Side-chain swaps in a minibinder against a bacterial histidine kinase

The target is a histidine kinase, or possibly one domain of it, from a Halobacteriovoraceae bacterium.

Target sequence: MKHKTLDIPVDEFASPIQLTAKPDSKVDYLRHLLNEKGVRHIPIVENKKPIGIVTDRDISLISGLKFSHDFLASDIMTESPYTVPKGTPLETVAFEMSTRKIGSALIVNKKGEIDSIFTSVDGLNALIEIIRGEIENIK

Its site runs from Asp58 to Glu79. Leu61, Ile62 and Ile76 supply hydrophobic surface from helices, and Leu65, Phe67 and Phe71 add more from loops. Among them lie polar residues, including Lys66, Thr78 and the acidic Asp58, Asp75 and Glu79. Every structure and outcome here was computed, and none rests on a binding measurement.

Starting binder, 84 residues: SEEEEEEQEEEDEEMVEEMYMLIDMLMDRIENDEGDDEDAERIEKEADELEERMKNALPEYKNPLHILYRLLRKLLREFKKMKQ

Predicted complex (target, then binder):
Amino acid sequence: MKHKTLDIPVDEFASPIQLTAKPDSKVDYLRHLLNEKGVRHIPIVENKKPIGIVTDRDISLISGLKFSHDFLASDIMTESPYTVPKGTPLETVAFEMSTRKIGSALIVNKKGEIDSIFTSVDGLNALIEIIRGEIENIK
Amino acid sequence: SEEEEEEQEEEDEEMVEEMYMLIDMLMDRIENDEGDDEDAERIEKEADELEERMKNALPEYKNPLHILYRLLRKLLREFKKMKQ
Repeated sequence: MKHKTLDIPVDEFASPIQLTAKPDSKVDYLRHLLNEKGVRHIPIVENKKPIGIVTDRDISLISGLKFSHDFLASDIMTESPYTVPKGTPLETVAFEMSTRKIGSALIVNKKGEIDSIFTSVDGLNALIEIIRGEIENIK
Repeated sequence: SEEEEEEQEEEDEEMVEEMYMLIDMLMDRIENDEGDDEDAERIEKEADELEERMKNALPEYKNPLHILYRLLRKLLREFKKMKQ
């Protein structure tokens, strides 16, 4: 009988954080960041700790309002974003994202400070590598 | 059923549009220093009704409606403070 050692940490497939924003950042600034940097998720961070997340879908929702307004990230962000410590098993994170229908997980260090992000696209890339047997630490 | 899901989707879209209208109205009133306590009471009653209705929202509408509802309540609080 063979035991599988599929303790692949989510960190192995996570993407580096390209940018973050403060809760008092204006929505128009967030819109520009999403467009200019080509990212779909902006973690909202206070004291290096994630407190929310704003997505391109959130910005699209707010764009339905007729008046120009300086709404803040804290006004529209999804609070209590799904966060996990470094080293969390990939399958645990993927399962939770699938079950809760969420598009990303924020990875934090031992101090709870934001480190990296694992998105659904990262999950697809991980799936491809695992299926092809390209992951060296499968035992 | 598909028919029930389609009806709920139409209801969810109506809630989004109603929240847009209320938010835009509050923003306009706040910016122009207009409106009175009756406006605040009417809008609050509509917000209370929306809170109840959104409990039945389809999964994909739950987060969008929650975002708009939070914003609506924030603006309503600001509007009420202006009129004190």

The binder met the site with two helices. Helix 1, through Tyr20, Ile23, Asp24, Met27 and Asp28, lay mainly along the target's stretch from Leu61 to Phe67. Helix 3, from Asn63 to Leu75, faced the target's Leu61 and its stretch from Phe71 to Glu79. Each trial made two swaps in the best design so far, initially the starting binder, and was compared with it.

Trial 1. Y20F with I23F decreased predicted affinity sharply. In helix 1, Tyr20 had hydrogen-bonded to the backbone of the target's Leu61. Phenylalanine, lacking the hydroxyl, lost that bond but stayed against the target's Gly64 and Leu65. The larger Phe23 kept the contact with Leu65 and reached the target's Phe71, while the binder's Asp24 lost its bond to the Lys66 backbone. The extra bulk may have displaced neighbouring side chains.

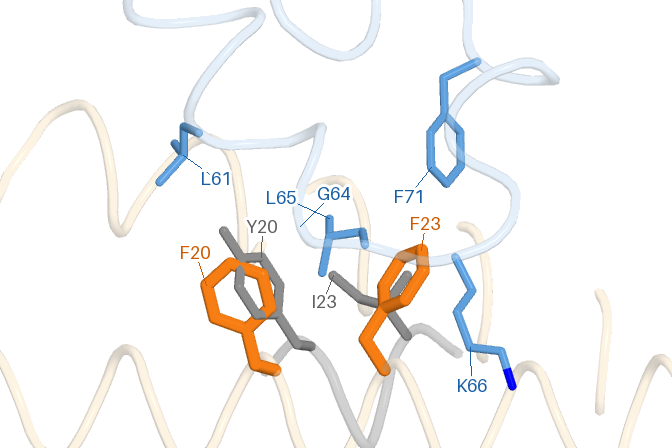
Y20F and I23F near the target's Leu61, Leu65 and Phe71, with old side chains in gray, new ones in orange and target residues in blue. In every panel, a dashed line is a polar contact in that particular model; the text follows the consensus of the predictions, so the two can differ.

Trial 2. Swapping in D24F and N63Q brought a large decrease in predicted affinity. The binder's Asp24 had touched the target's Leu65, Lys66 and Phe67 and bonded to the Lys66 backbone, whereas Phe24 found no lasting contact. In helix 3, Gln63 preserved asparagine's hydrogen bond to the target's Thr78. Position 24 therefore seemed the likelier cause, since a phenyl ring cannot replace a carboxylate as a partner for backbone.

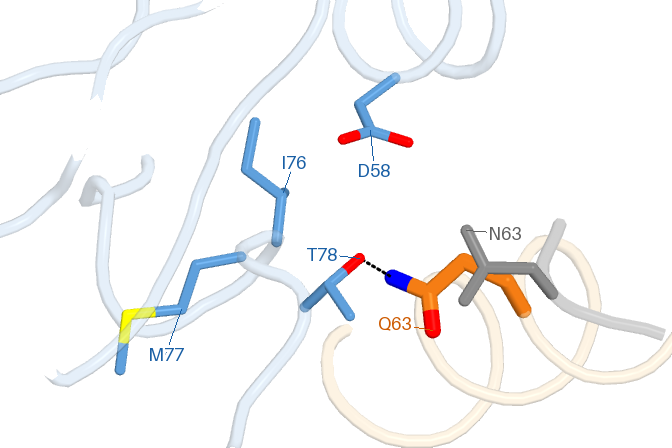
N63Q beside the target's Asp58, Met77 and Thr78.

Trial 3. Predicted affinity decreased steeply with N63R and L68V, both in helix 3. Arg63 still bonded to the target's Thr78, and the shorter Val68 still touched its Leu61. The losses appeared in helix 1, where Tyr20 left the target's Gly64 and Asp24 no longer lay against Leu65 and Lys66. The binder may have sat differently on the site, although the swapped residues' own contacts offered no explanation.

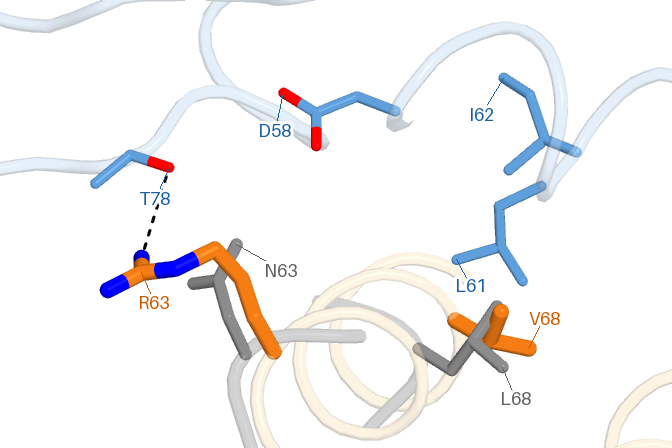
N63R and L68V with the target's Asp58, Leu61, Ile62 and Thr78.

Trial 4. With D24V and R70Y, predicted affinity decreased greatly. The binder could not be placed reliably, so the new contacts were unknown. In helix 3, Arg70 had bonded to the backbone of the target's Ser74, Asp75 and Met77, next to Glu79. Tyrosine lacks the charge and flexibility that suit this acidic patch, and valine cannot form Asp24's hydrogen bond, so either swap could have contributed.

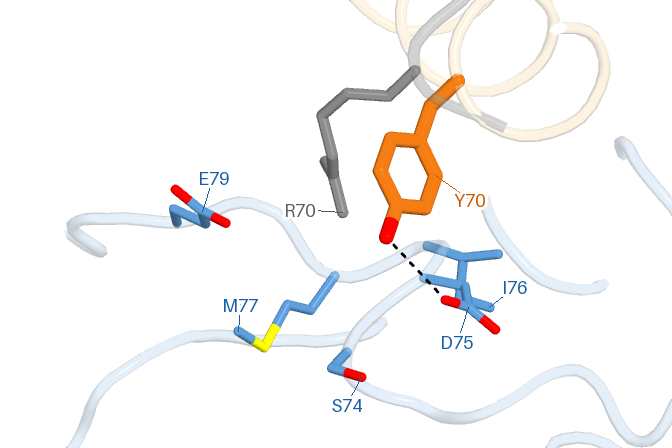
R70Y near the target's Ser74, Asp75, Met77 and Glu79.

Trial 5. L68A and R70E caused a large decrease in predicted affinity. Again the position of the binder was uncertain. Alanine removed most of the side chain that had met the target's Leu61, and glutamate put a negative charge where arginine had faced the target's Asp75 and Glu79. Lost packing and charge repulsion were both plausible causes.

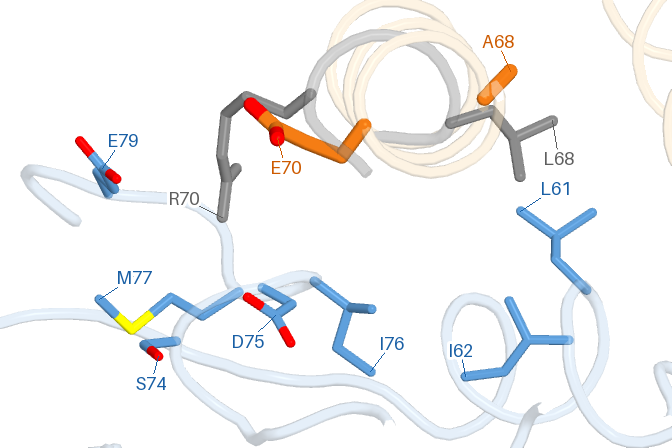
R70E and L68A with the target's Leu61, Asp75, Met77 and Glu79.

Trial 6. Pairing D24V with L71V decreased predicted affinity by a wide margin. Val24 only grazed the target's Leu65 and made no bond to the Lys66 backbone. In helix 3, Leu71 had spanned the target's Phe71 and Asp75, but valine reached only Phe71. A new salt bridge from the binder's Glu31 to the target's Lys66 evidently did not make up for these losses.

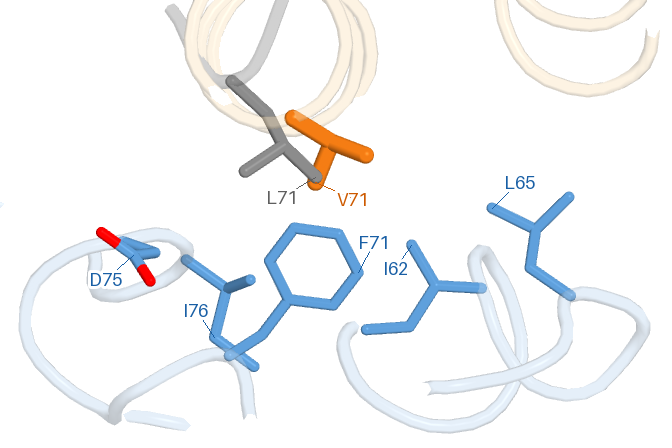
L71V among the target's Leu65, Phe71, Asp75 and Ile76.

Trial 7. A steep decrease in predicted affinity followed D28R and L68H. No dependable complex emerged. The binder's Asp28 had rested against the target's Phe67, and its Leu68 against Leu61. A polar histidine ring may be a poor match for that leucine, and arginine reversed the charge near the target's Lys66, but the two effects could not be separated.

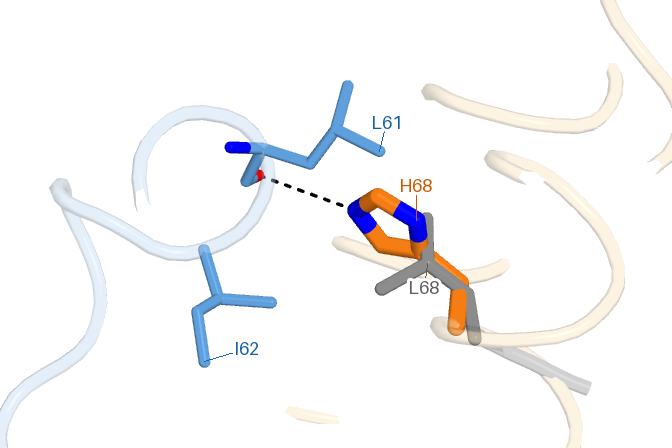
L68H beside the target's Leu61 and Ile62.

Trial 8. K74H and L75M, neighbours in helix 3, decreased predicted affinity substantially. His74 made a hydrogen bond to the target's Asp75 in place of lysine's salt bridge, and Met75 met the target's Phe71 as leucine had. Nearby, the binder's Ile67 lost the target's Ile76, and Arg70 lost its bond to the Asp75 backbone. These modest changes did not clearly account for so large a decrease.

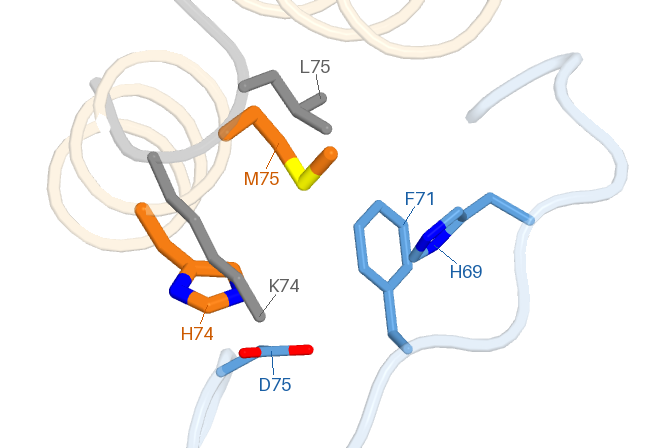
K74H and L75M with the target's His69, Phe71 and Asp75.

Trial 9. When Y20W was combined with R70Y, predicted affinity decreased sharply. The binder had no well-defined placement. Tryptophan is larger than tyrosine and holds its hydrogen-bond donor elsewhere, so it may not have fitted by the target's Leu61 and Gly64. Tyr70 again removed the positive charge beside the target's Glu79.

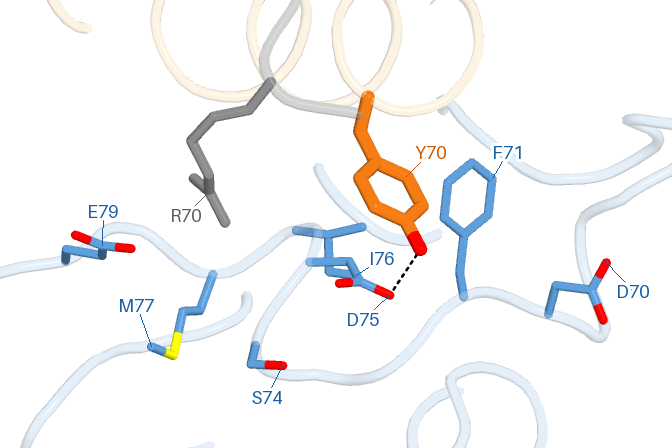
R70Y with the target's Phe71, Ser74, Asp75, Met77 and Glu79.

Trial 10. D24T together with P64R gave a large decrease in predicted affinity. Although threonine is polar, Thr24 did not reproduce aspartate's bond to the target's Lys66 backbone and merely brushed Leu65. Arg64 kept proline's contact with the target's Leu61, but gave up a rigid ring that often suits the start of a helix. Polarity alone seemed insufficient at position 24.

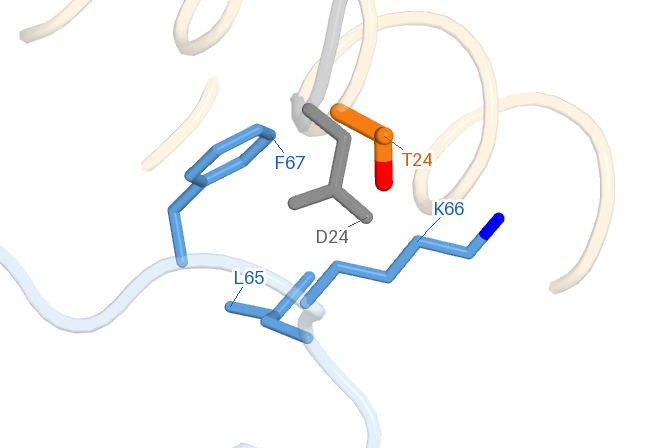
D24T facing the target's Leu65, Lys66 and Phe67.

Trial 11. Y20F and I23V decreased predicted affinity. Phe20 touched the target's Leu61, Gly64 and Leu65 without tyrosine's hydrogen bond, and Val23 stayed on Leu65. This time the binder's Asp24 kept its bond to the Lys66 backbone. The design differed from that of trial 1 only at position 23 and lost less, suggesting that valine fitted there better than phenylalanine.

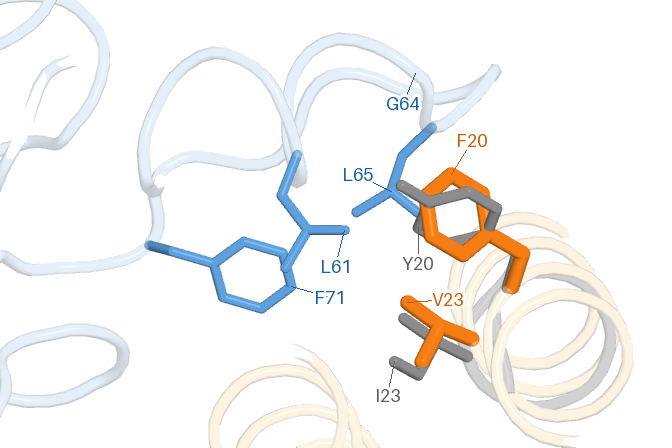
Y20F and I23V by the target's Leu61, Gly64, Leu65 and Phe71.

Trial 12. Predicted affinity decreased heavily with D24Y and M27F. Tyr24 held no stable contact with the target. One turn along helix 1, Met27 had touched the target's Phe67 and Phe71, whereas Phe27 met Lys66 and Phe67 and missed Phe71. As in trial 2, an aromatic residue at position 24 came with the loss of the backbone bond.

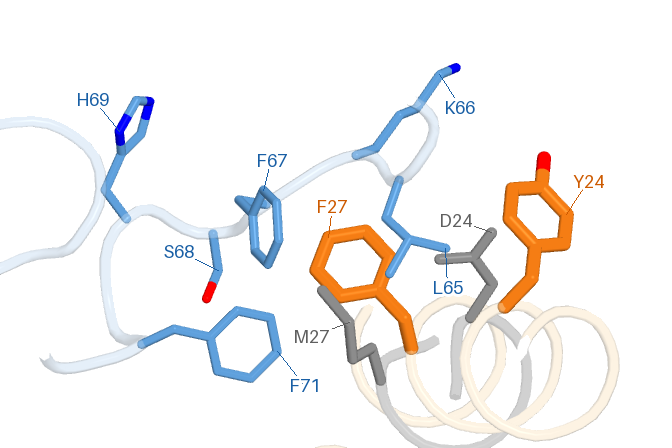
D24Y and M27F with the target's Lys66, Phe67 and Phe71.

Trial 13. The swaps Y20M and D24F led to a large decrease in predicted affinity. The modelled complex was too uncertain for its contacts to be read. Neither new side chain could replace the hydrogen bonds from Tyr20 and Asp24 to the target's Leu61 and Lys66 backbone, which may have left helix 1 with little to fix its position.

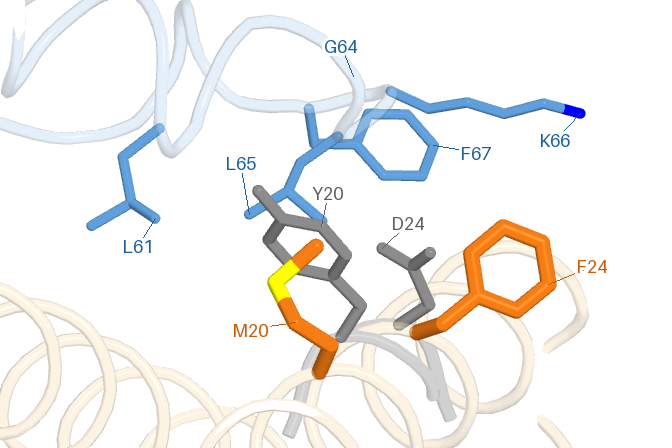
Y20M and D24F near the target's Leu61, Leu65, Lys66 and Phe67.

Trial 14. L68I plus L75A decreased predicted affinity. Ile68 still met the target's Leu61, but Ala75 fell short of the target's Phe71, which leucine had covered. The binder's Met27 lost Phe71 as well. Leaving that ring less covered was a likely cost, although the altered branching at position 68 could also have mattered.

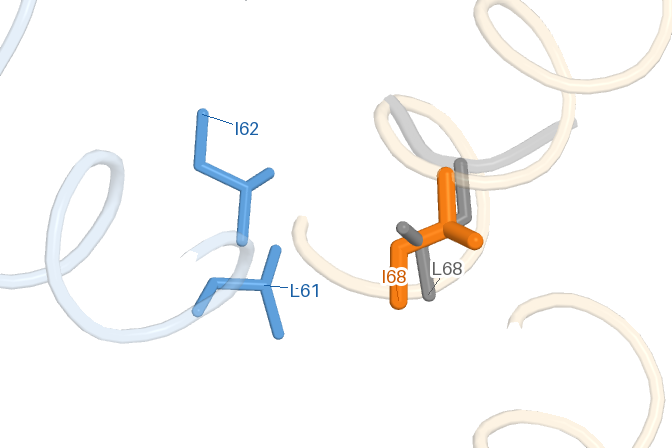
L68I next to the target's Leu61 and Ile62.

Trial 15. M27Q with D28E increased predicted affinity. Gln27 kept methionine's contacts with the target's Phe67 and Phe71 and added a hydrogen bond to the Phe67 backbone. Glu28 only skimmed Phe67. Elsewhere, the binder's Leu71 gained the target's Ile76, and its Lys74 lost the salt bridge to Asp75. Glutamine has about the reach of methionine but ends in an amide, making the new bond an attractive explanation, though neither swap was tried alone. Both were carried forward in the best design so far.

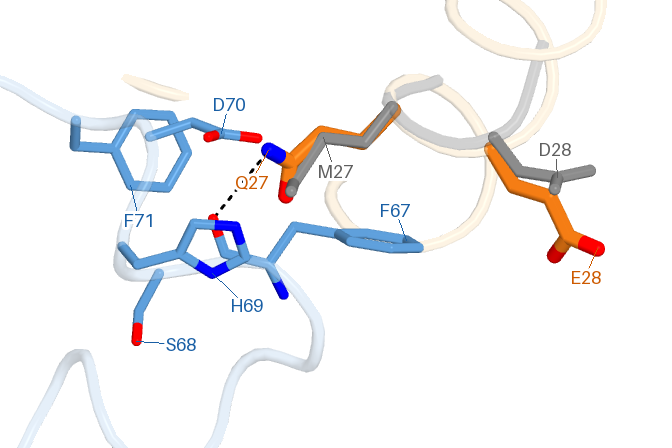
M27Q and D28E with the target's Phe67, His69 and Phe71.

Trial 16. Adding L71V and L75A to that design decreased predicted affinity. Val71 kept the target's Phe71 but lost Asp75 and Ile76, and Ala75 had no lasting contact. The binder's Gln27 also lost its bond to the Phe67 backbone, while the salt bridge from Lys74 to the target's Asp75 returned. As in trials 6 and 14, these shorter side chains appeared to leave the site underfilled.

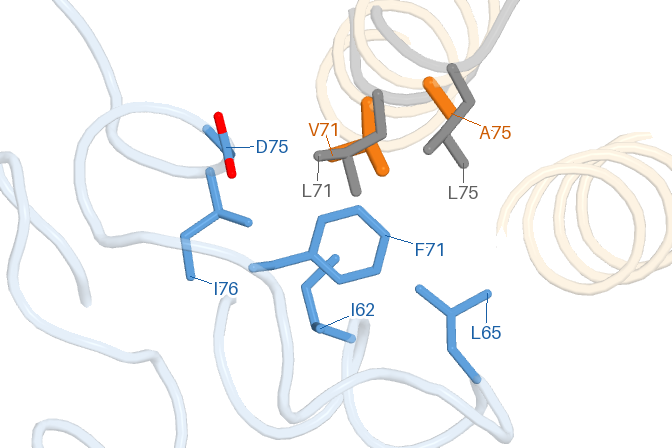
L71V and L75A with the target's Phe71, Asp75 and Ile76.

Trial 17. E31K and R70K, made in the design from trial 15, increased predicted affinity. In helix 1, Glu31 had grazed the target's Phe67, and Lys31 made no consistent contact. Lys70 kept arginine's salt bridge to the target's Glu79 and its bond to the Met77 backbone, but gave up the bonds to Ser74 and Asp75. The contacts did not explain the gain, though they suggested that arginine's wider network was dispensable while the positive charge remained. Both swaps were kept.

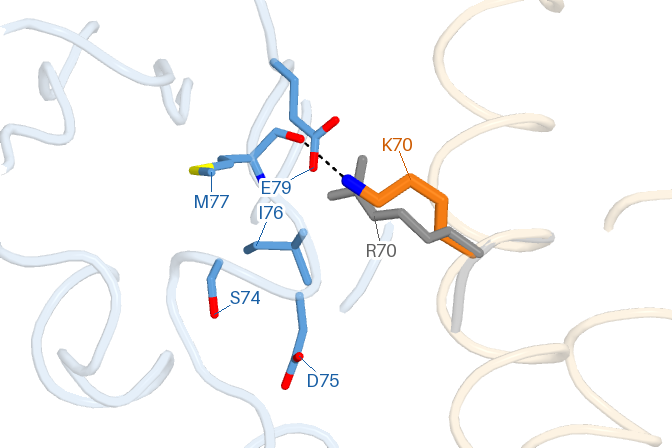
R70K by the target's Ser74, Asp75, Met77 and Glu79.

The best design overall came from trial 17 and carried M27Q, D28E, E31K and R70K. Its predicted affinity was higher than the starting binder's, and its interface was modelled with confidence.

Final binder: SEEEEEEQEEEDEEMVEEMYMLIDMLQERIKNDEGDDEDAERIEKEADELEERMKNALPEYKNPLHILYKLLRKLLREFKKMKQ

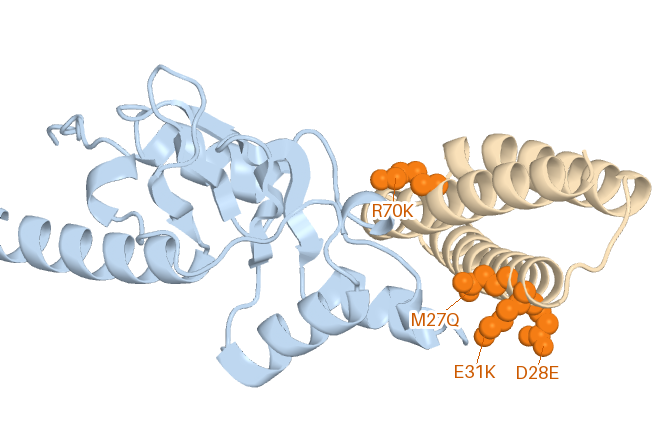
The whole final complex, with the target in pale blue, the binder in pale orange and the side chains that differ from the start as orange spheres.

Because the swaps came in pairs, what this target wants is inferred from patterns across trials. On binder helix 1, the predictions favor side chains that hydrogen-bond to the target's backbone while lying against it: Tyr20 to Leu61, Asp24 to Lys66 and Gln27 to Phe67. Every design that replaced Tyr20 or Asp24 lost predicted affinity, with large losses throughout for Asp24. Between them, position 23 appears to suit an aliphatic residue against the target's Leu65.

On helix 3, the predictions favor keeping Pro64, Ile67 and Leu68 against the target's Leu61, and full-length leucines at 71 and 75 against its Phe71. Binder position 70 appears to need a flexible, positive side chain facing the target's Met77 and Glu79, with lysine in the best design. Asn63 and Lys74 stayed beside the target's Thr78 and Asp75, though the evidence for each is thinner. The predictions argue against aromatic bulk at binder positions 23 and 24, shortening the helix 3 leucines, and tyrosine or an acid at position 70.